# A nanobody interface with an archaeal DUF424 protein

## The starting design and how it sits

The target is a DUF424 family protein, or possibly one domain of it, from a Candidatus Aenigmatarchaeota archaeon, and the binder is a nanobody. All structures and outcomes are computed, from assessments of predicted interfaces, and none is measured.

Target sequence: MHVTEFCYQTYEIQGETVLAICDADIAGRAFRQDDIVLDAKRSFYCSKECGPIKAKRLFEQATIINATGVRAVALLVEQGLADKERVLVVEGVPHAQMVKLE

Starting nanobody: QVQLVESGGGLVQAGGSLRLSCAASGFSFRRSITYWYRQAPGKEREWVAAINGFSDSTRYADSVKGRFTISRDNAKNTVYLQMNSLKPEDTAVYYCNVLKLSFNSPPARYWGQGTQVTVSA

Computed backbone of the complex, before any changes:
């Protein structure tokens, strides 16, 4: 596979380091179920691209993570940063957010 | 238009109790993280307690553990800080702070105007 796995963007907002990350292959798509819209906007998620190794380091640096996509959410769960039972799924696309309360 | 209004502050003797309220309009506490901060004169604002609106998990600063309890009332869209066994060192302006999470955009942080708590010896 020659496709970069993730796209991401970081934000510094009032003392929080926010990581927005999504699977690269769903970037720019929107998913709808009931009254929920999950929009993987490139303007929000995709300033840069990375693989799983860089993604894990970005997870360590972030205080808030917004992850969309099967691979991004699975990686977040594998790292113990999200509870599988609290993952939102919209049209089969998972979404999870993590906030470090330390 | 998000608005946060704190209430419940006042003057109380050491050992007493107060309950602070933070009432919200323009969003739901269920999709946000709510914090209480406090600031004493001449000191930096410090974190006191937090409640995760998704999980209802709570966290406390070491200085208030066992004395303060943060809770949420969904029907009233209000977060509370129950403060027991108050000490003069708890004297400060207490601020409600909300971190509103969104699916498709960066989170936004909102502050209330604060409520004064004064604990006399």
């Amino acid at each position: 596979m020659h496709v970069t796995e993730f796209c991401y963007q970081t934000y510094e907002i009032q003392g929080e380091t926010v990581l927005a990350i999504c699977d690269a292959d769903i970037a720019g798509r929107a998913f709808r179920q009931d009254d929920i819209v999950l929009d993987a906007k490139r303007s929000f998620y995709c300033s840069k691209e990375c693989g799983p190794i860089k993604a894990k380091r970005l997870f360590e640096q972030a205080t808030i993570i917004n992850a969309t996509g099967v691979r991004a959410v699975a990686l977040l769960v594998e790292q113990g940063l999200a509870d599988k039972e609290r993952v939102l799924v919209v049209e089969g696309v998972p979404h999870a957010q993590m906030v470090k309360l330390e | 238009q998000v608005q946060l209004v704190e209430s419940g502050g006042g003057l109380v003797q050491a050992g007493g109790s107060l309950r602070l309220s933070c009432a919200a309009s323009g969003f739901s506490f269920r999709r946000s993280i709510t914090y209480w901060y406090r600031q004493a004169p001449g000191k930096e604002r410090e974190w006191v307690a937090a409640i995760n609106g998704f999980s209802d998990s709570t966290r406390y600063a070491d200085s208030v553990k066992g004395r303060f309890t943060i809770s949420r009332d969904n029907a009233k869209n209000t977060v509370y800080l129950q403060m027991n066994s108050l000490k003069p060192e708890d004297t400060a302006v207490y601020y409600c702070n909300v971190l509103k999470l969104s699916f498709n955009s960066p989170p936004a942080r909102y502050w209330g105007q604060g409520t004064q708590v004064t604990v006399s010896a």

Numbering runs sequentially along each chain and follows no antibody scheme. Changes are always in the binder.

CDR3 makes most of the contacts. Binder L99 and L101 lie against target I64 and Q97, respectively, and the backbone of binder S102 hydrogen-bonds to target N66 and Q97. Binder F103 rests on target L88 and H95, while N104 hydrogen-bonds to the target backbone at V37 and D39. Further along, binder P106 meets target Y11 and F44, P107 covers target I13 and V18, and R109 forms a salt bridge with target E16. Outside CDR3, binder I33 contacts target V99, and binder N52 and R59 flank the target's own L101.

Each mutant is built on, and compared with, the best design so far.

## CDR3 and its neighboring loops

L101Y/N104Y/R109S is predicted to impair binding severely. The mutant cannot be placed reliably on the target, so its contacts are unknown. It puts bulky rings where the binder met target Q97, V37 and D39, and removes the charge that paired with target E16. Any of these could be responsible.

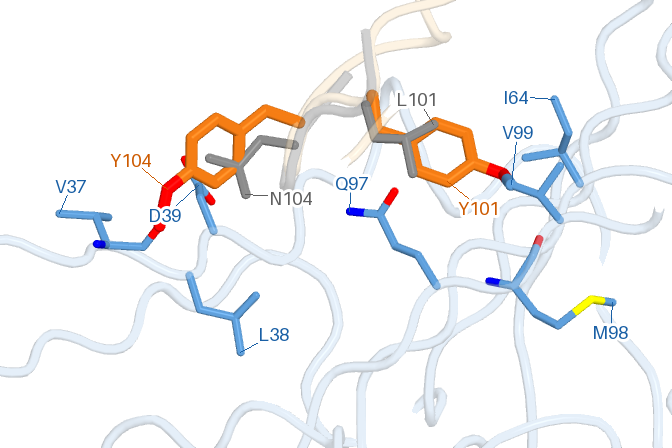
Binder changes N104Y and L101Y near target V37, D39 and Q97, with old side chains in gray, new ones in orange and target residues in blue. Each close-up shows one of several predicted models, with close polar atoms joined by dashes; the text goes by what most predictions agree on, which may be fewer bonds.

Y35K/L99M/N104D is predicted to be neutral and is not kept. Binder M99 preserves the contact with target I64 and reaches E16, which binder position 35 still only grazes. Binder D104 loses the asparagine's hydrogen bonds and sits near the like charge of target D39, but gains a salt bridge to target K41. These effects may offset each other.

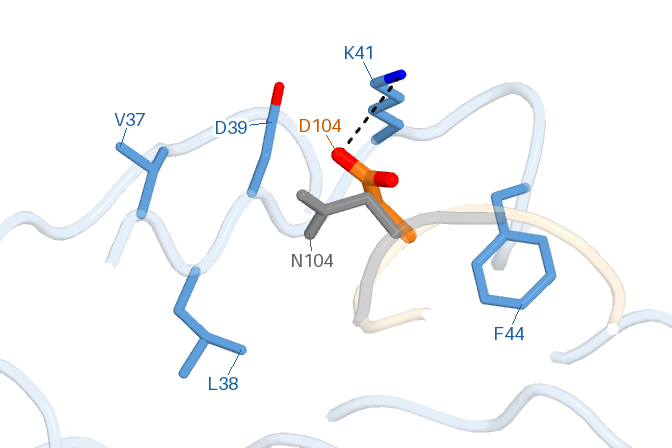
Binder change N104D beside target V37, D39 and K41.

F54T/S57E/S105G is expected to be a stronger binder and becomes the best design so far. Binder E57 settles against target L101, which serine only brushed. Binder T54 and G105 make just marginal contact, with target R86 and with target F44 and N66, respectively. Binder F103 and N104 gain target L38 and P107 gains target I64, although P106 loses target Y11. Glycine's flexibility may help the loop seat itself, but no single change can be credited.

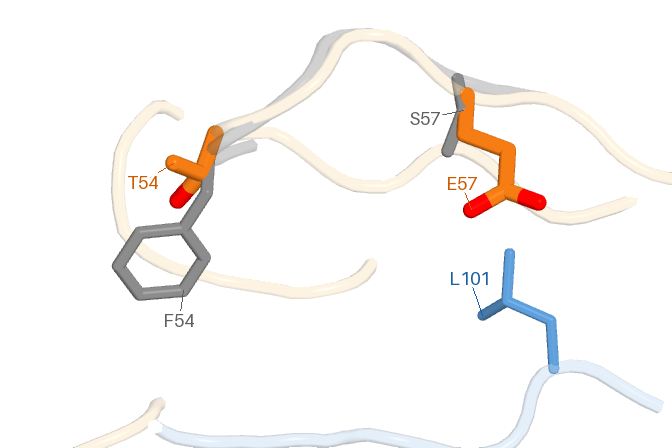
Binder changes F54T and S57E with target L101.

L99Y/L101F/P106K is expected to be a much weaker binder. No dependable model of the complex emerges. The two leucines lay against target I64, Q97 and V99, where aromatic rings may fit poorly, and lysine replaces a rigid, nonpolar proline beside target I13 and F44.

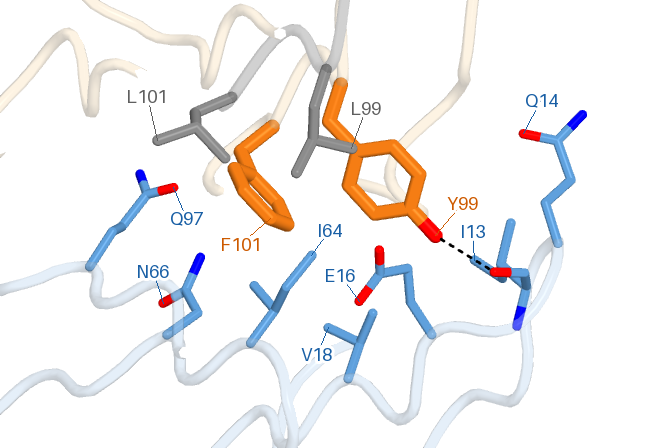
Binder changes L99Y and L101F near target I64 and Q97.

## The middle of CDR3 and target L88 and H95

S102Y/F103I/R109F is predicted to be tolerated, with no gain, and is set aside. Binder Y102 keeps the hydrogen bonds to target N66 and Q97, which use its backbone, and I103 contacts target L38, L88 and H95 as phenylalanine did. Binder F109 gives up the salt bridge and hydrogen bonds but still lies against target Q14 and E16, suggesting that a positive charge is dispensable there.

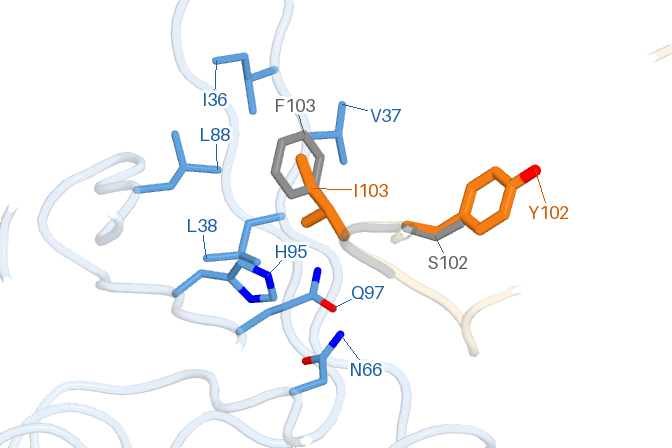
Binder changes F103I and S102Y near target L38, N66, L88, H95 and Q97.

I33V/S55T/F103I is predicted to improve binding, and all three changes are carried forward. Binder V33 still meets target V99, which binder L99 now contacts too. Binder I103 retains target L88, H95 and the backbone bond to N66 but loses L38, while T55 eases away from target R86. These contacts do not clearly explain the gain, and F103I has already appeared in a neutral mutant.

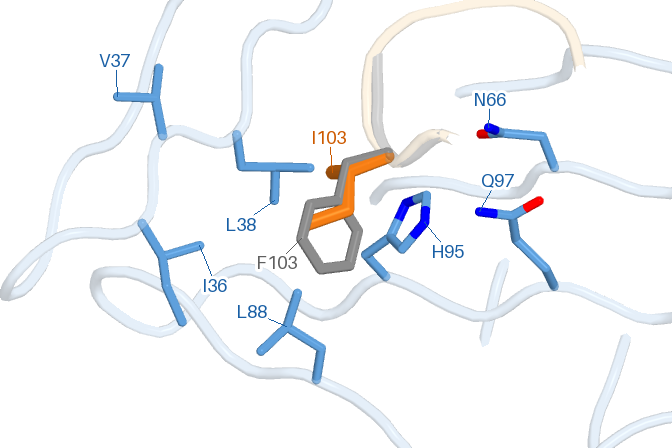
Binder change F103I among target L38, N66, L88 and H95.

## The ends of CDR3 and target E16

L99R/G105N/R109L is predicted to be deleterious. The salt bridge to target E16 passes from binder position 109 to R99, which abandons target I64 and V99. Binder L109 keeps only a contact with target Q14, and N105 adds a hydrogen bond to target K41. The new polar interactions apparently fail to make up for what is lost, including the leucine's hydrophobic contacts.

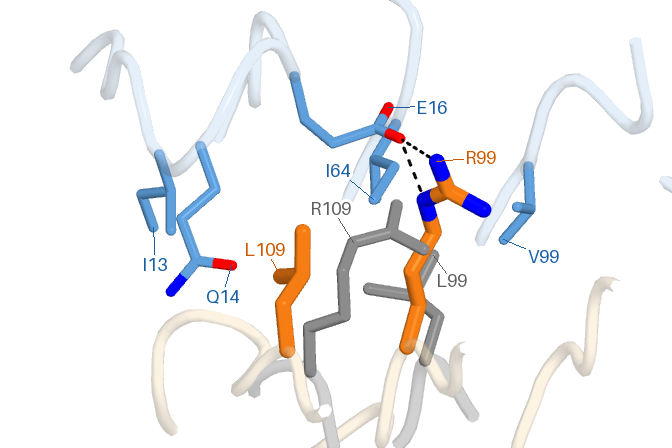
Binder changes L99R and R109L near target Q14, E16, I64 and V99.

T54V/L99D/P107T is predicted to be highly damaging. The binding mode becomes too uncertain to describe. Binder T54 had a backbone hydrogen bond to target R86, which valine could in principle keep. The likelier problems are a charge at binder position 99, facing nonpolar target I64 and V99, and the loss of the proline covering target V18 and I64.

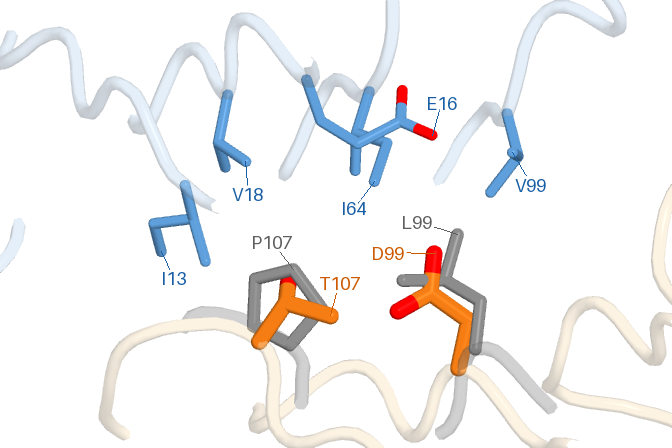
Binder changes P107T and L99D near target V18, I64 and V99.

G105K/A108G/R109H leaves predicted binding about the same and is not adopted. Binder H109 replaces the salt bridge to target E16 with a hydrogen bond and keeps the backbone bond to target Q14. Binder K105 and G108 only skim target F44 and Q14, respectively, which may explain their tolerance. Binder P106 gains target Y11 and I13, while N104 loses target L38 and K41.

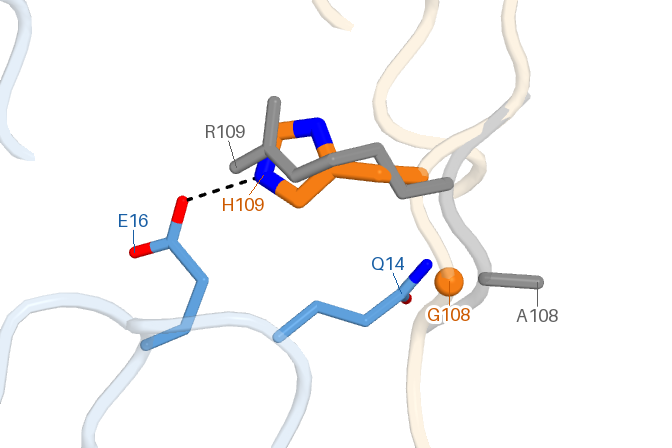
Binder changes R109H and A108G beside target Q14 and E16.

## CDR3 between target H95 and V18

R30S/S102Y/I103L is predicted to be neutral, so the best design so far stands. Binder position 30 makes no consistent contact with either side chain. Binder Y102 keeps the backbone bond to target Q97 but loses that to N66. Binder L103 trades target L88 for L38 while holding H95, so this site appears to accept several hydrophobic shapes.

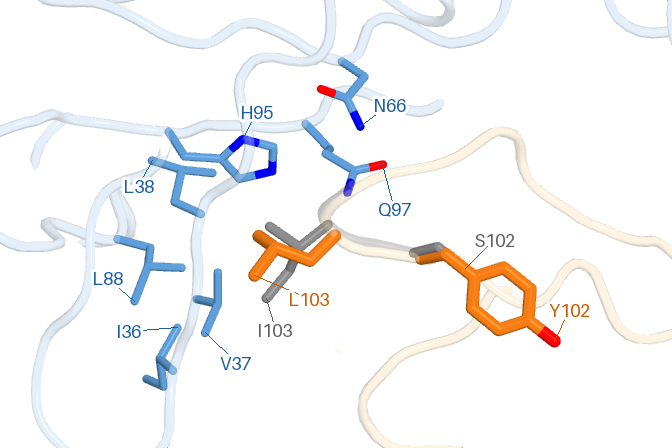
Binder changes I103L and S102Y near target L38, N66, L88, H95 and Q97.

I103L/N104G/P107D is predicted to weaken binding greatly. Binder G104 loses the hydrogen bonds to target V37, D39 and K41, and D107 leaves the nonpolar patch of target V18 and I64. Binder L103 keeps its backbone bond to target N66 but no longer rests on L88 or H95. Because I103L was tolerated in the previous mutant, the other two changes are the likelier causes.

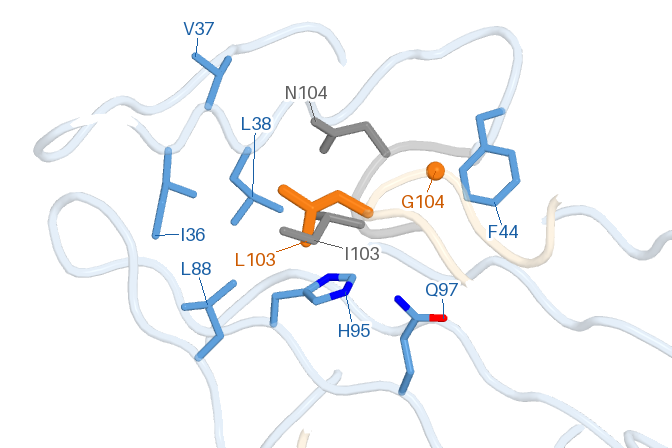
Binder changes I103L and N104G near target V37, L38, L88 and H95.

L99V/N104D/P107Y is expected to be a far weaker binder. The shorter binder V99 scarcely reaches target I64 and V99. Binder D104 loses the asparagine's hydrogen bonds and again faces target D39, this time without a compensating salt bridge. Binder Y107 covers target V18 and I64 and adds hydrogen bonds to N66 and Q97, yet these do not rescue the mutant.

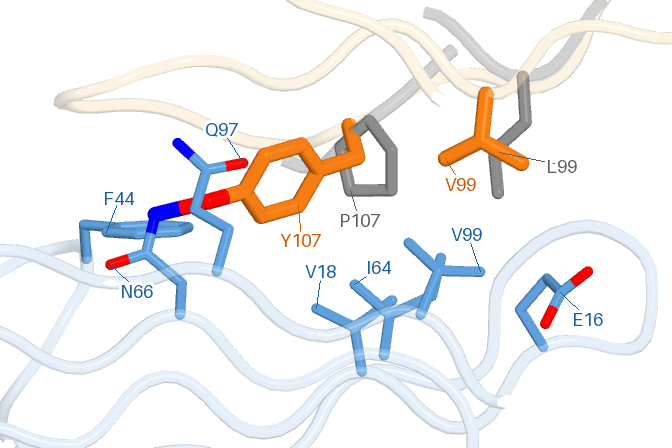
Binder changes P107Y and L99V near target V18, I64, N66, Q97 and V99.

## Binder position 101 and the target's C-terminal stretch

A50E/R59S/L101V is predicted to be strongly deleterious. Binder E50 stays against target L101 and gains a hydrogen bond to the backbone of target E102. However, binder S59 loses target L101, and binder V101 largely withdraws from target Q97 and V99. Shortening these two side chains plausibly costs more than the new bond supplies.

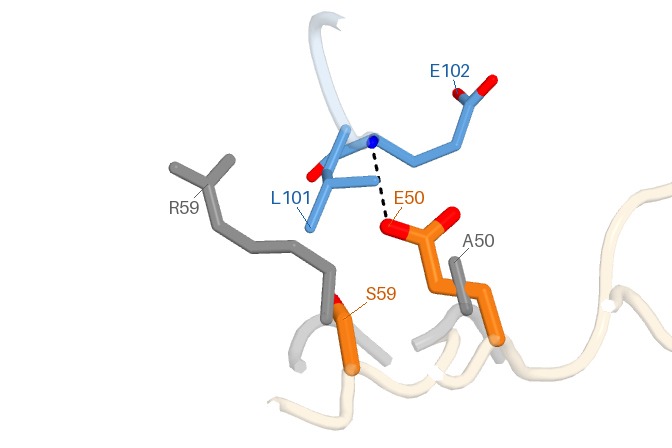
Binder changes A50E and R59S beside target L101 and E102.

R59L/L99D/L101P is predicted to impair binding sharply. The modelling yields no trustworthy placement. Besides replacing the arginine beside target L101, the mutant removes both leucines that covered target I64, Q97 and V99. Proline also restricts the backbone immediately before binder S102, which may disturb that residue's hydrogen bonds.

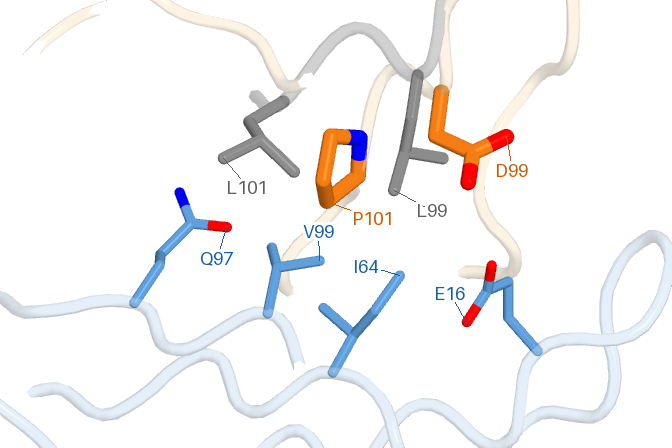
Binder changes L99D and L101P, laid onto the earlier design's pose, near target I64, Q97 and V99.

A50W/L101K/P106R is expected to bind much more weakly. Its position on the target is unresolved. Tryptophan may crowd target L101, which the small alanine already touched, and positive charges replace nonpolar residues beside target V99 and F44.

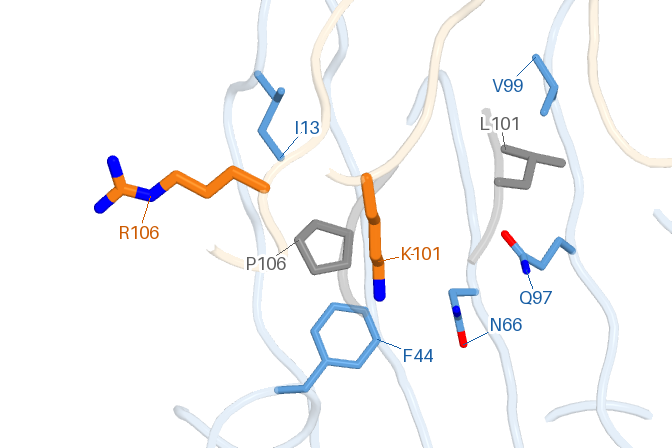
Binder changes L101K and P106R, overlaid on the earlier design's pose, near target F44, Q97 and V99.

V33I/R59G/L101E is predicted to be very damaging. Binder I33, the starting residue, contacts target V99 just as valine does. Binder G59 all but loses target L101, and binder E101 keeps target Q97 but loses V99. The loss of nonpolar contact at these two positions is the probable cause.

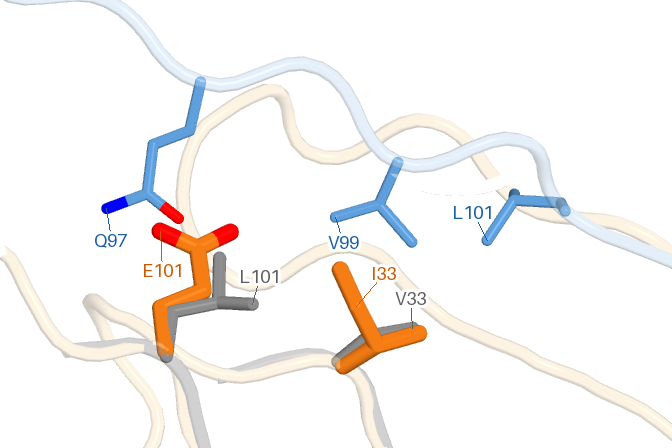
Binder changes L101E and V33I near target Q97, V99 and L101.

## CDR3 along the target's strands

I103E/N104T/R109Q brings a large predicted loss of binding. Binder E103 places a charge against target L38 and H95, loses L88, and shifts its backbone bond from target N66 to Y45. Binder T104 touches target D39 and K41 without the asparagine's hydrogen bonds, and Q109 loses target E16. Polar and hydrophobic anchors thus appear to weaken together.

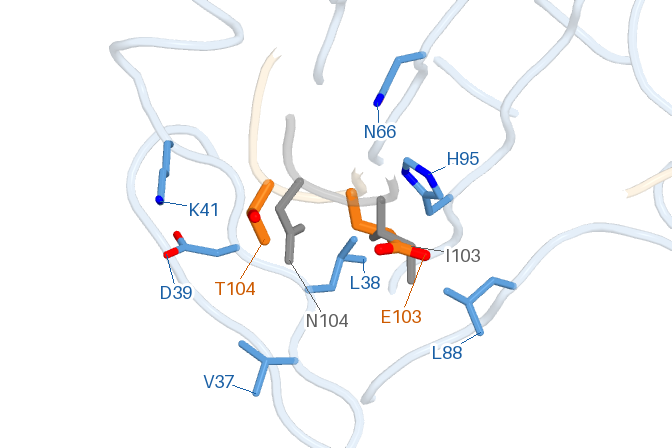
Binder changes I103E and N104T near target V37, L38, D39, K41 and H95.

Y35Q/P107I/A108P is predicted to be markedly deleterious. No reliable bound arrangement is found. Binder Y35 and A108 made only glancing contacts, whereas P107 covered target V18 and I64. Isoleucine is also nonpolar, so moving the proline along by one position may matter more through loop shape than through surface chemistry.

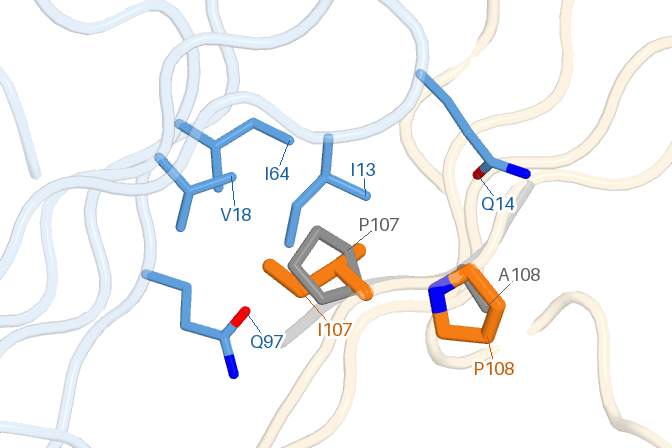
Binder changes P107I and A108P near target Q14, V18 and I64.

## The overall best design

The best design combines F54T/S57E/S105G with I33V/S55T/F103I. It is expected to be a much stronger binder than the starting nanobody, and its interface is predicted with confidence.

Final nanobody: QVQLVESGGGLVQAGGSLRLSCAASGFSFRRSVTYWYRQAPGKEREWVAAINGTTDETRYADSVKGRFTISRDNAKNTVYLQMNSLKPEDTAVYYCNVLKLSINGPPARYWGQGTQVTVSA

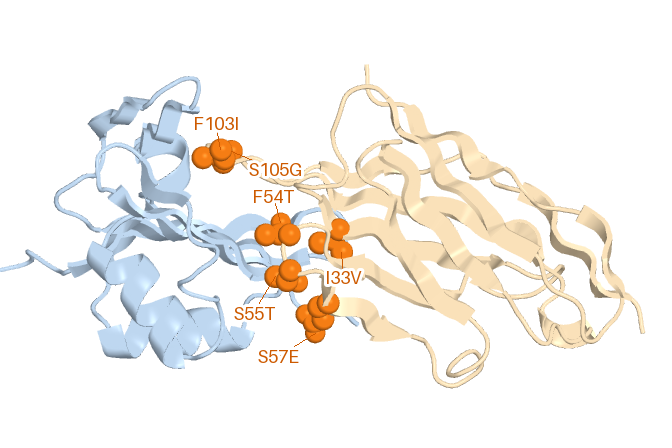
The whole final complex, with the target in pale blue, the binder in pale orange and side chains that differ from the start as orange spheres.

## What this target wants from a binder

The predictions favor a CDR3 that lays aliphatic side chains across the target's strands and secures them with hydrogen bonds involving the backbone. Since changes always come in groups, preferences at single positions are inferences.

Binder position 99 favors leucine, or a tolerated methionine, against target I64 and V99. Binder position 101 favors leucine against target Q97 and V99. Every mutant with a shorter, aromatic or charged residue at either position is predicted to bind more weakly. The same holds for every replacement of P107, over target V18 and I64, and of P106, beside target F44, although P106 only changes together with binder L101.

Binder position 102 acts through its backbone and accepts serine or tyrosine. Position 103 suits a hydrophobic residue near target L88 and H95, with isoleucine in the best design. Position 104 favors asparagine for its bonds to the target backbone at V37 and D39, and aspartate is tolerated only in the mutant where it pairs with target K41. Position 109 accepts arginine, histidine or phenylalanine, all of which stay in contact with target Q14 and E16.

Outside CDR3, the predictions favor keeping binder V33 against target V99, and A50, E57 and R59 around target L101. Overall, they argue against placing charges on the nonpolar patches, removing the CDR3 prolines, or trading hydrophobic contact for an extra hydrogen bond or salt bridge.